# Side-chain changes in a minibinder against a Morganellaceae tail protein

A phenylalanine stood out on one strand of the target, a tail protein from Morganellaceae, with hydrophobic side chains of a 63-residue minibinder gathered around it. All structures and outcomes here were computed, so experiments might show something different.

Target sequence: MQDKKPDVLVSDGCNLVIVTTPEYVKKAIEEHAQSRNHPNATLQDKGFVILSNDVGSNSETMAATPKAVKAAYDLANTANQNATKPQTKSSIKSVSGSWNVGSIISIPADLRGQVITFVRLSGLNAQHQALPVPLVDGITEQRLAGPQNNWVWLEFKFSDNSTNITVVNGNNANFVQIFYRE

Starting binder sequence: GIITITIRIRVTLNDDGTFTVEQLSATANSDDVDDDNIEYGPPEVEEDGNILTLTYTAEKEAQ

That residue, target Phe179, met binder strands 1, 2 and 4. Each step was made on the best design so far.

## Step 1: Q23K/Y40F/P42A

Binder Gln23, on strand 2, hydrogen-bonded to the backbone of target Leu124 and Ala126. In a binder loop, Tyr40 made a backbone hydrogen bond to target Ser98, and Pro42 rested against target Gly97 and Ser98. Against the starting design, predicted binding was far weaker. No reliable pose emerged, and no single change could be blamed. All were dropped.

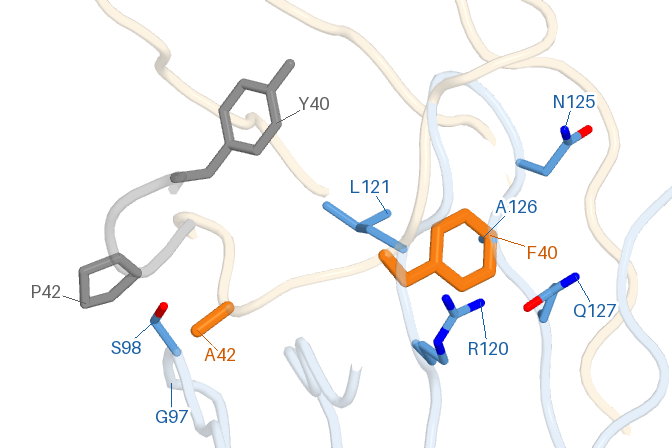
Y40F and P42A laid onto the earlier pose, with old side chains gray, new ones orange, and target residues including Gly97, Ser98 and Leu121 blue. These views use one predicted model apiece and draw its polar contacts as dashes; a bond that most other predictions lack is treated as absent in the text.

## Step 2: Q23F

Binder Gln23, with its hydrogen bonds to the target backbone, became phenylalanine. For this variant, predicted affinity improved, making it the best design so far. The ring lay against target Val119, Ala126, Gln127 and His128, and covering that surface probably outweighed the lost bonds. The pose also shifted, bringing binder Gly17 to target Arg181.

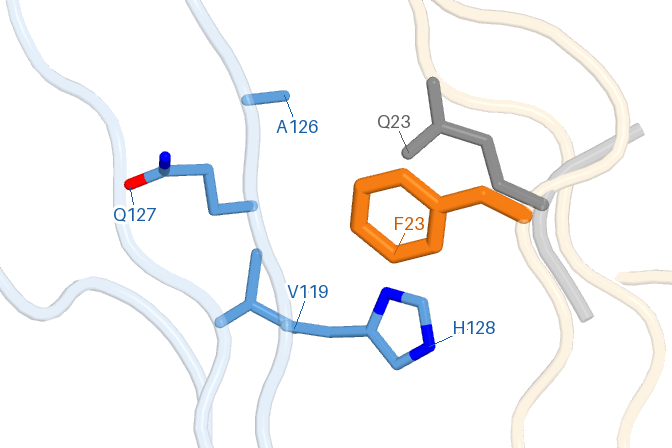
Q23F beside target Val119, Ala126, Gln127 and His128, with the old binder laid onto the new pose.

## Step 3: I38T

Binder Ile38, a loop residue resting on target Gly123, became threonine. Scoring I38T suggested much poorer binding, and it was discarded. The variant could not be placed with confidence. Glycine leaves its backbone open to close packing, which a smaller, more polar side chain may have supplied less well.

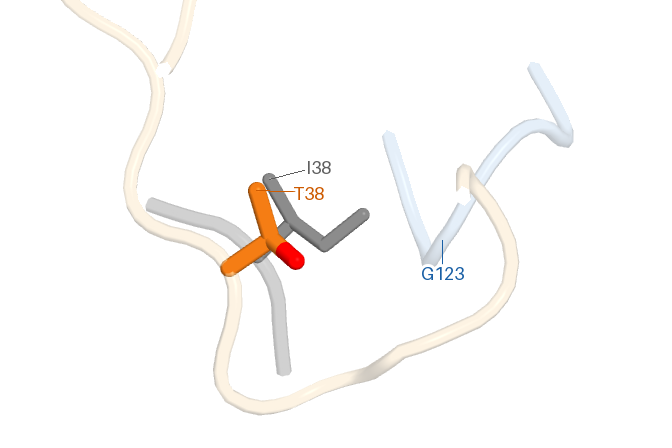
I38T laid onto the earlier pose beside target Gly123.

## Step 4: Y40F

Binder Tyr40 now touched target Leu121 and hydrogen-bonded to the backbone of target Gly123. Y40F removed its hydroxyl. Compared with the best design so far, modelled binding was far weaker, so tyrosine stayed. No dependable pose resulted, suggesting that the hydroxyl helped anchor the loop in this particular sequence.

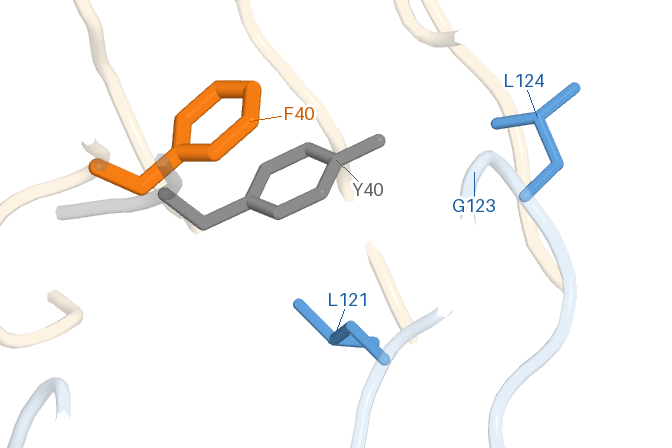
Y40F with target Leu121, Gly123 and Leu124.

## Step 5: Y56F

Binder Tyr56, on strand 4, lay against target Leu121 and Val176 and hydrogen-bonded to target Gln177. For the Y56F variant, computed affinity declined sharply, and the change was dropped. Its placement was uncertain. Phenylalanine keeps the ring but lacks the hydroxyl, so the bond to Gln177 probably mattered.

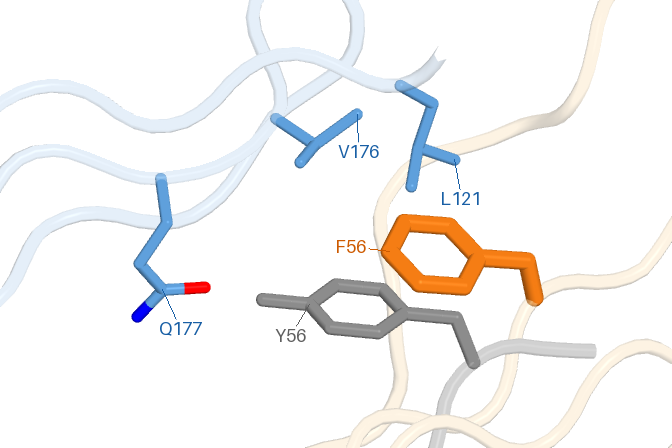
Y56F with target Leu121, Val176 and Gln177.

## Step 6: L52Q

Binder Leu52, on strand 4, touched target Phe179 and was replaced by glutamine. Scoring suggested much poorer binding, and leucine was retained. No convincing complex formed in the prediction. In this setting, an amide beside the aromatic ring may have shed water without adequate compensation.

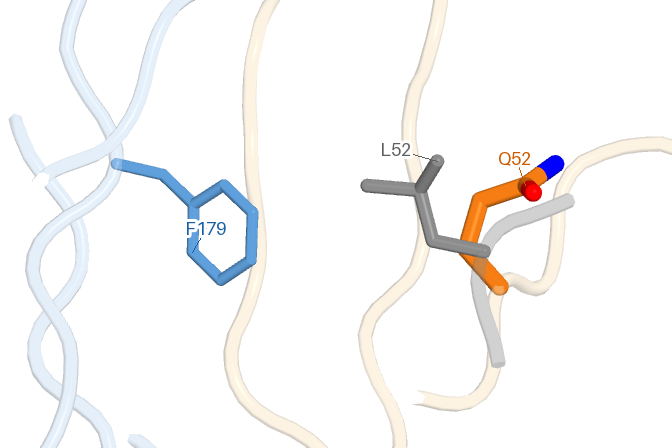
L52Q laid onto the earlier pose beside target Phe179.

## Step 7: G17Q

Binder Gly17, on strand 2, hydrogen-bonded through its backbone to target Arg181. Against the best design so far, G17Q was predicted to bind far more weakly and was set aside. The pose was unresolved. Glycine allows backbone angles that other residues resist, so glutamine may have strained or crowded this spot.

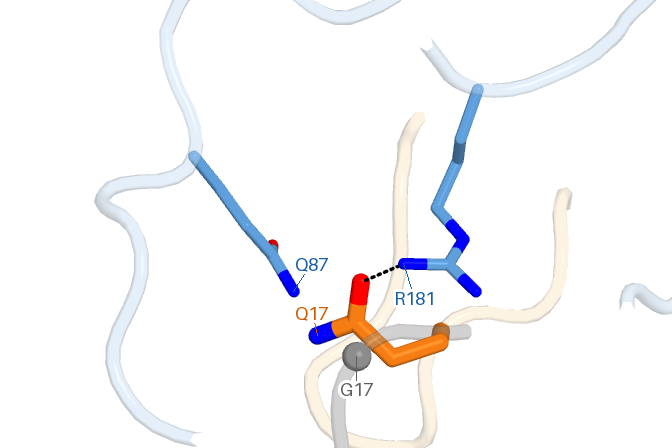
G17Q with target Gln87 and Arg181.

## Step 8: N50S

Binder Asn50, in a loop, only grazed target Lys89. For the N50S variant, expected affinity fell steeply, and asparagine stayed. There was no trustworthy pose, and so faint a contact did not explain the loss.

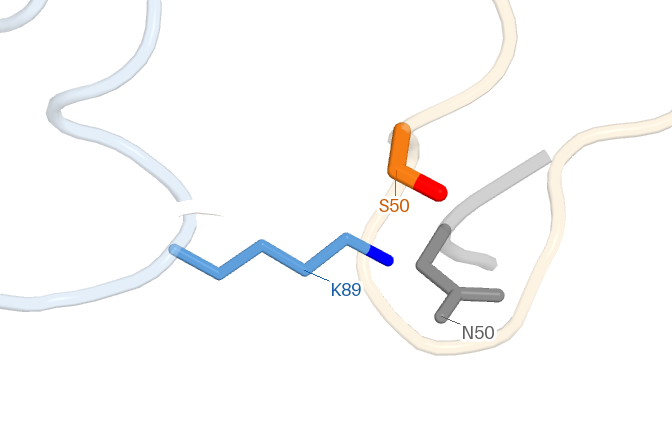
N50S laid onto the earlier pose beside target Lys89.

## Step 9: E39D

Binder Glu39, a loop residue that brushed target Ser98, became the shorter aspartate. Scoring suggested better binding, and E39D was carried forward with Q23F. Asp39 had no lasting target contact, but the pose shifted. Binder Ile7 left target Ala126 for Leu121 and Leu124, binder Ile9 reached target Val119, and binder Ile5 lost target Leu124. The benefit was probably indirect, through this repacking of strand 1.

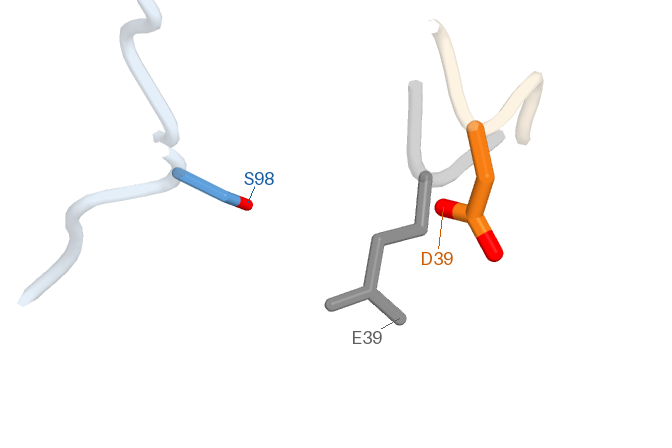
E39D with target Ser98.

## Step 10: Y40F

In the Q23F/E39D design, binder Tyr40 still met target Leu121 and bonded to the Gly123 backbone. Against that design, Y40F gave far weaker predicted binding and was not kept. Again no reliable pose appeared, so Asp39 apparently did not make up for the missing hydroxyl.

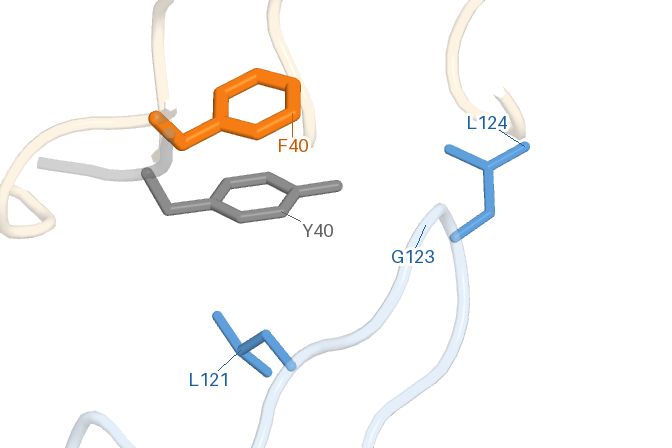
Y40F laid onto the earlier pose beside target Leu121, Gly123 and Leu124.

## Step 11: I38T

Binder Ile38 still covered target Gly123 when threonine was tried alongside Asp39. For this variant, modelled affinity declined sharply, and isoleucine remained. The binder found no clear placement, again consistent with a need for nonpolar bulk against this target loop.

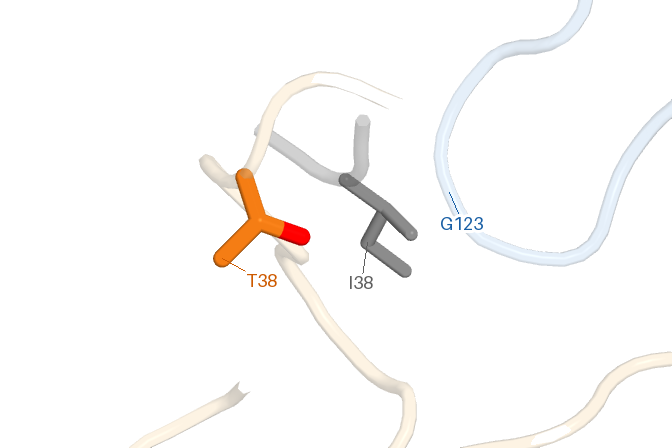
I38T laid onto the earlier pose next to target Gly123.

## Step 12: L52Q

Binder Leu52 now touched target Ile92 as well as Phe179. Scoring L52Q suggested much poorer binding, and it was dropped. The pose was again uncertain. Glutamine introduced alone seemed unable to replace leucine on this hydrophobic patch.

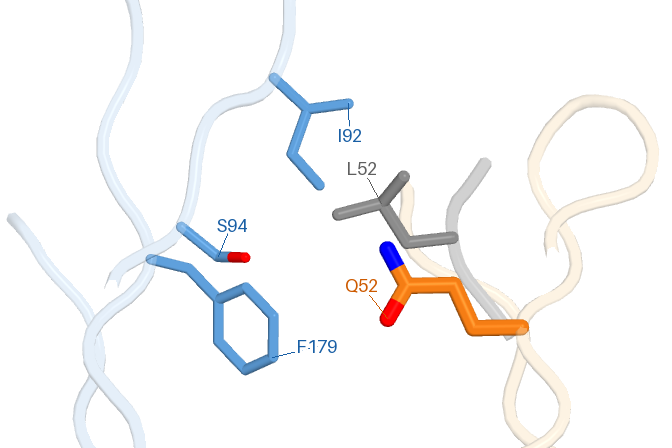
L52Q laid onto the earlier pose beside target Ile92, Ser94 and Phe179.

## Step 13: F23K/Y40F/L52Q

Binder Phe23 by now lay against target Asn125 and Ala126. Binder Tyr40 met target Leu121 and Gly123, and binder Leu52 met target Ile92 and Phe179. Compared with the best design so far, the triple change was predicted to bind more strongly, and it was carried forward whole.

Lys23 hydrogen-bonded to the backbone of target Leu124. Phe40 stayed on target Leu121 but lost the Gly123 bond, while binder Val33 gained contact with that glycine. Gln52 kept leucine's packing partners and added a hydrogen bond to target Ser94, which may have offset the cost of burying its amide.

Y40F and L52Q had each fared badly alone on the same parent, so their effects evidently depended on context. Lys23 may have helped accommodate them, but it was never tried alone, and the gain belonged to the combination.

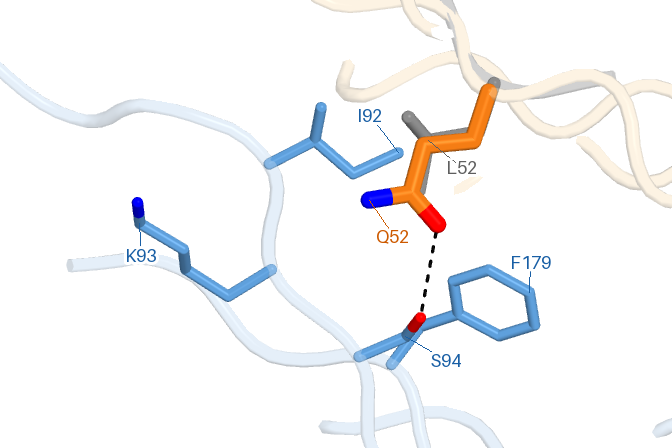
L52Q with target Ile92, Lys93, Ser94 and Phe179.

## Step 14: L54Q

Binder Leu54, on strand 4, sat against target Gln177 and Phe179. For the L54Q variant, predicted affinity declined greatly, and leucine stayed. Gln54 kept Phe179 but lost Gln177, while binder Ile9 left target Val119 and binder Leu13 left target Ser90 and Ser91. Unlike Gln52, this amide gained no hydrogen bond to the target, which probably made its polarity costly.

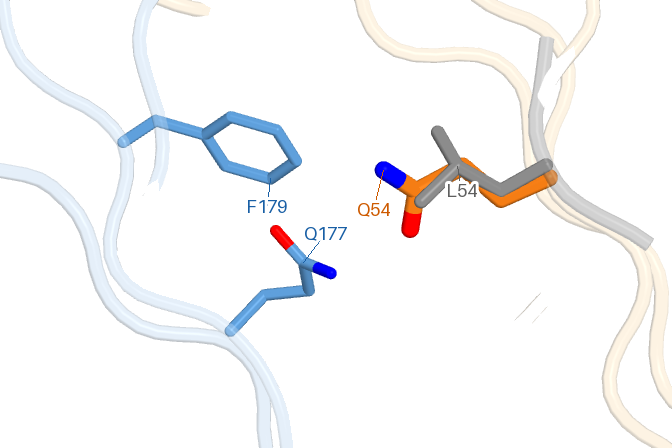
L54Q with target Gln177 and Phe179.

## Step 15: K23Q

Binder Lys23, bonded to the backbone of target Leu124, was returned to glutamine. Scoring suggested much poorer binding, so lysine was kept. Gln23 bonded to the backbone of target Leu124 and Ala126, but the pose shifted. Binder Ile7 lost target Leu124, and binder Ile9 traded target Val119 for Phe179. Glutamine may have favored a less well packed arrangement, which would also fit step 2.

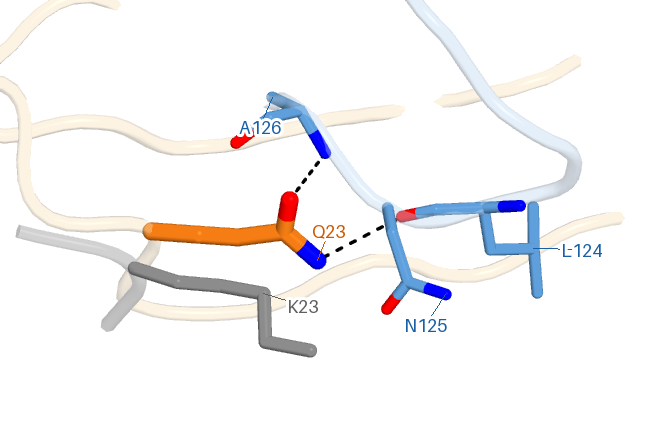
K23Q with target Leu124, Asn125 and Ala126.

## The resulting design

The overall best came from step 13 and carried Q23K/E39D/Y40F/L52Q relative to the start. It was predicted to bind far better than the starting design, with a confidently modelled interface.

Final binder sequence: GIITITIRIRVTLNDDGTFTVEKLSATANSDDVDDDNIDFGPPEVEEDGNIQTLTYTAEKEAQ

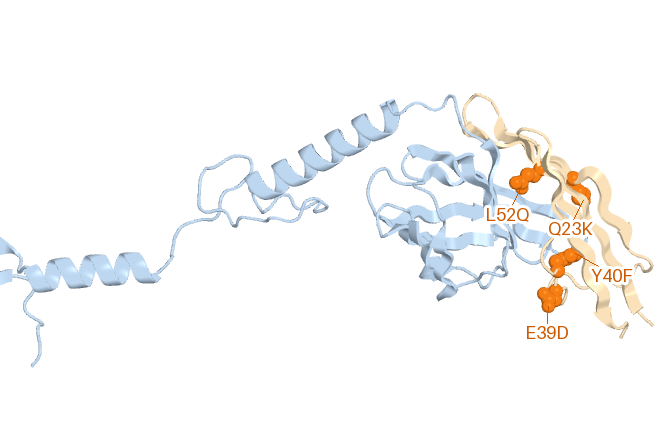
The whole final complex, with the target pale blue, the binder pale orange, and the Q23K/E39D/Y40F/L52Q side chains as orange spheres.

## What this target wants from a binder

The predictions favored hydrophobic cover over the target's Ile92 and Phe179 patch, supplied by binder Val11, Leu13, Phe19 and Leu54. Binder position 52 took leucine, or glutamine in the combination where it bonded to target Ser94. Along target Val119 to Leu124, the favored pose used binder Ile7, Ile9, Ile38 and an aromatic ring at 40, with a salt bridge from binder Asp36 to target Arg120 that no change tested.

Elsewhere on the binder, the predictions favored tyrosine at 56 for its bond to target Gln177, glycine at 17, aspartate at 39 and asparagine at 50. At 23, phenylalanine and lysine each outperformed glutamine in their own backgrounds.

They disfavored threonine at binder position 38, glutamine at 54, loss of the Tyr56 hydroxyl, and either Y40F or L52Q alone. Those last changes were favored only together and alongside Lys23, so that set is best kept as a unit.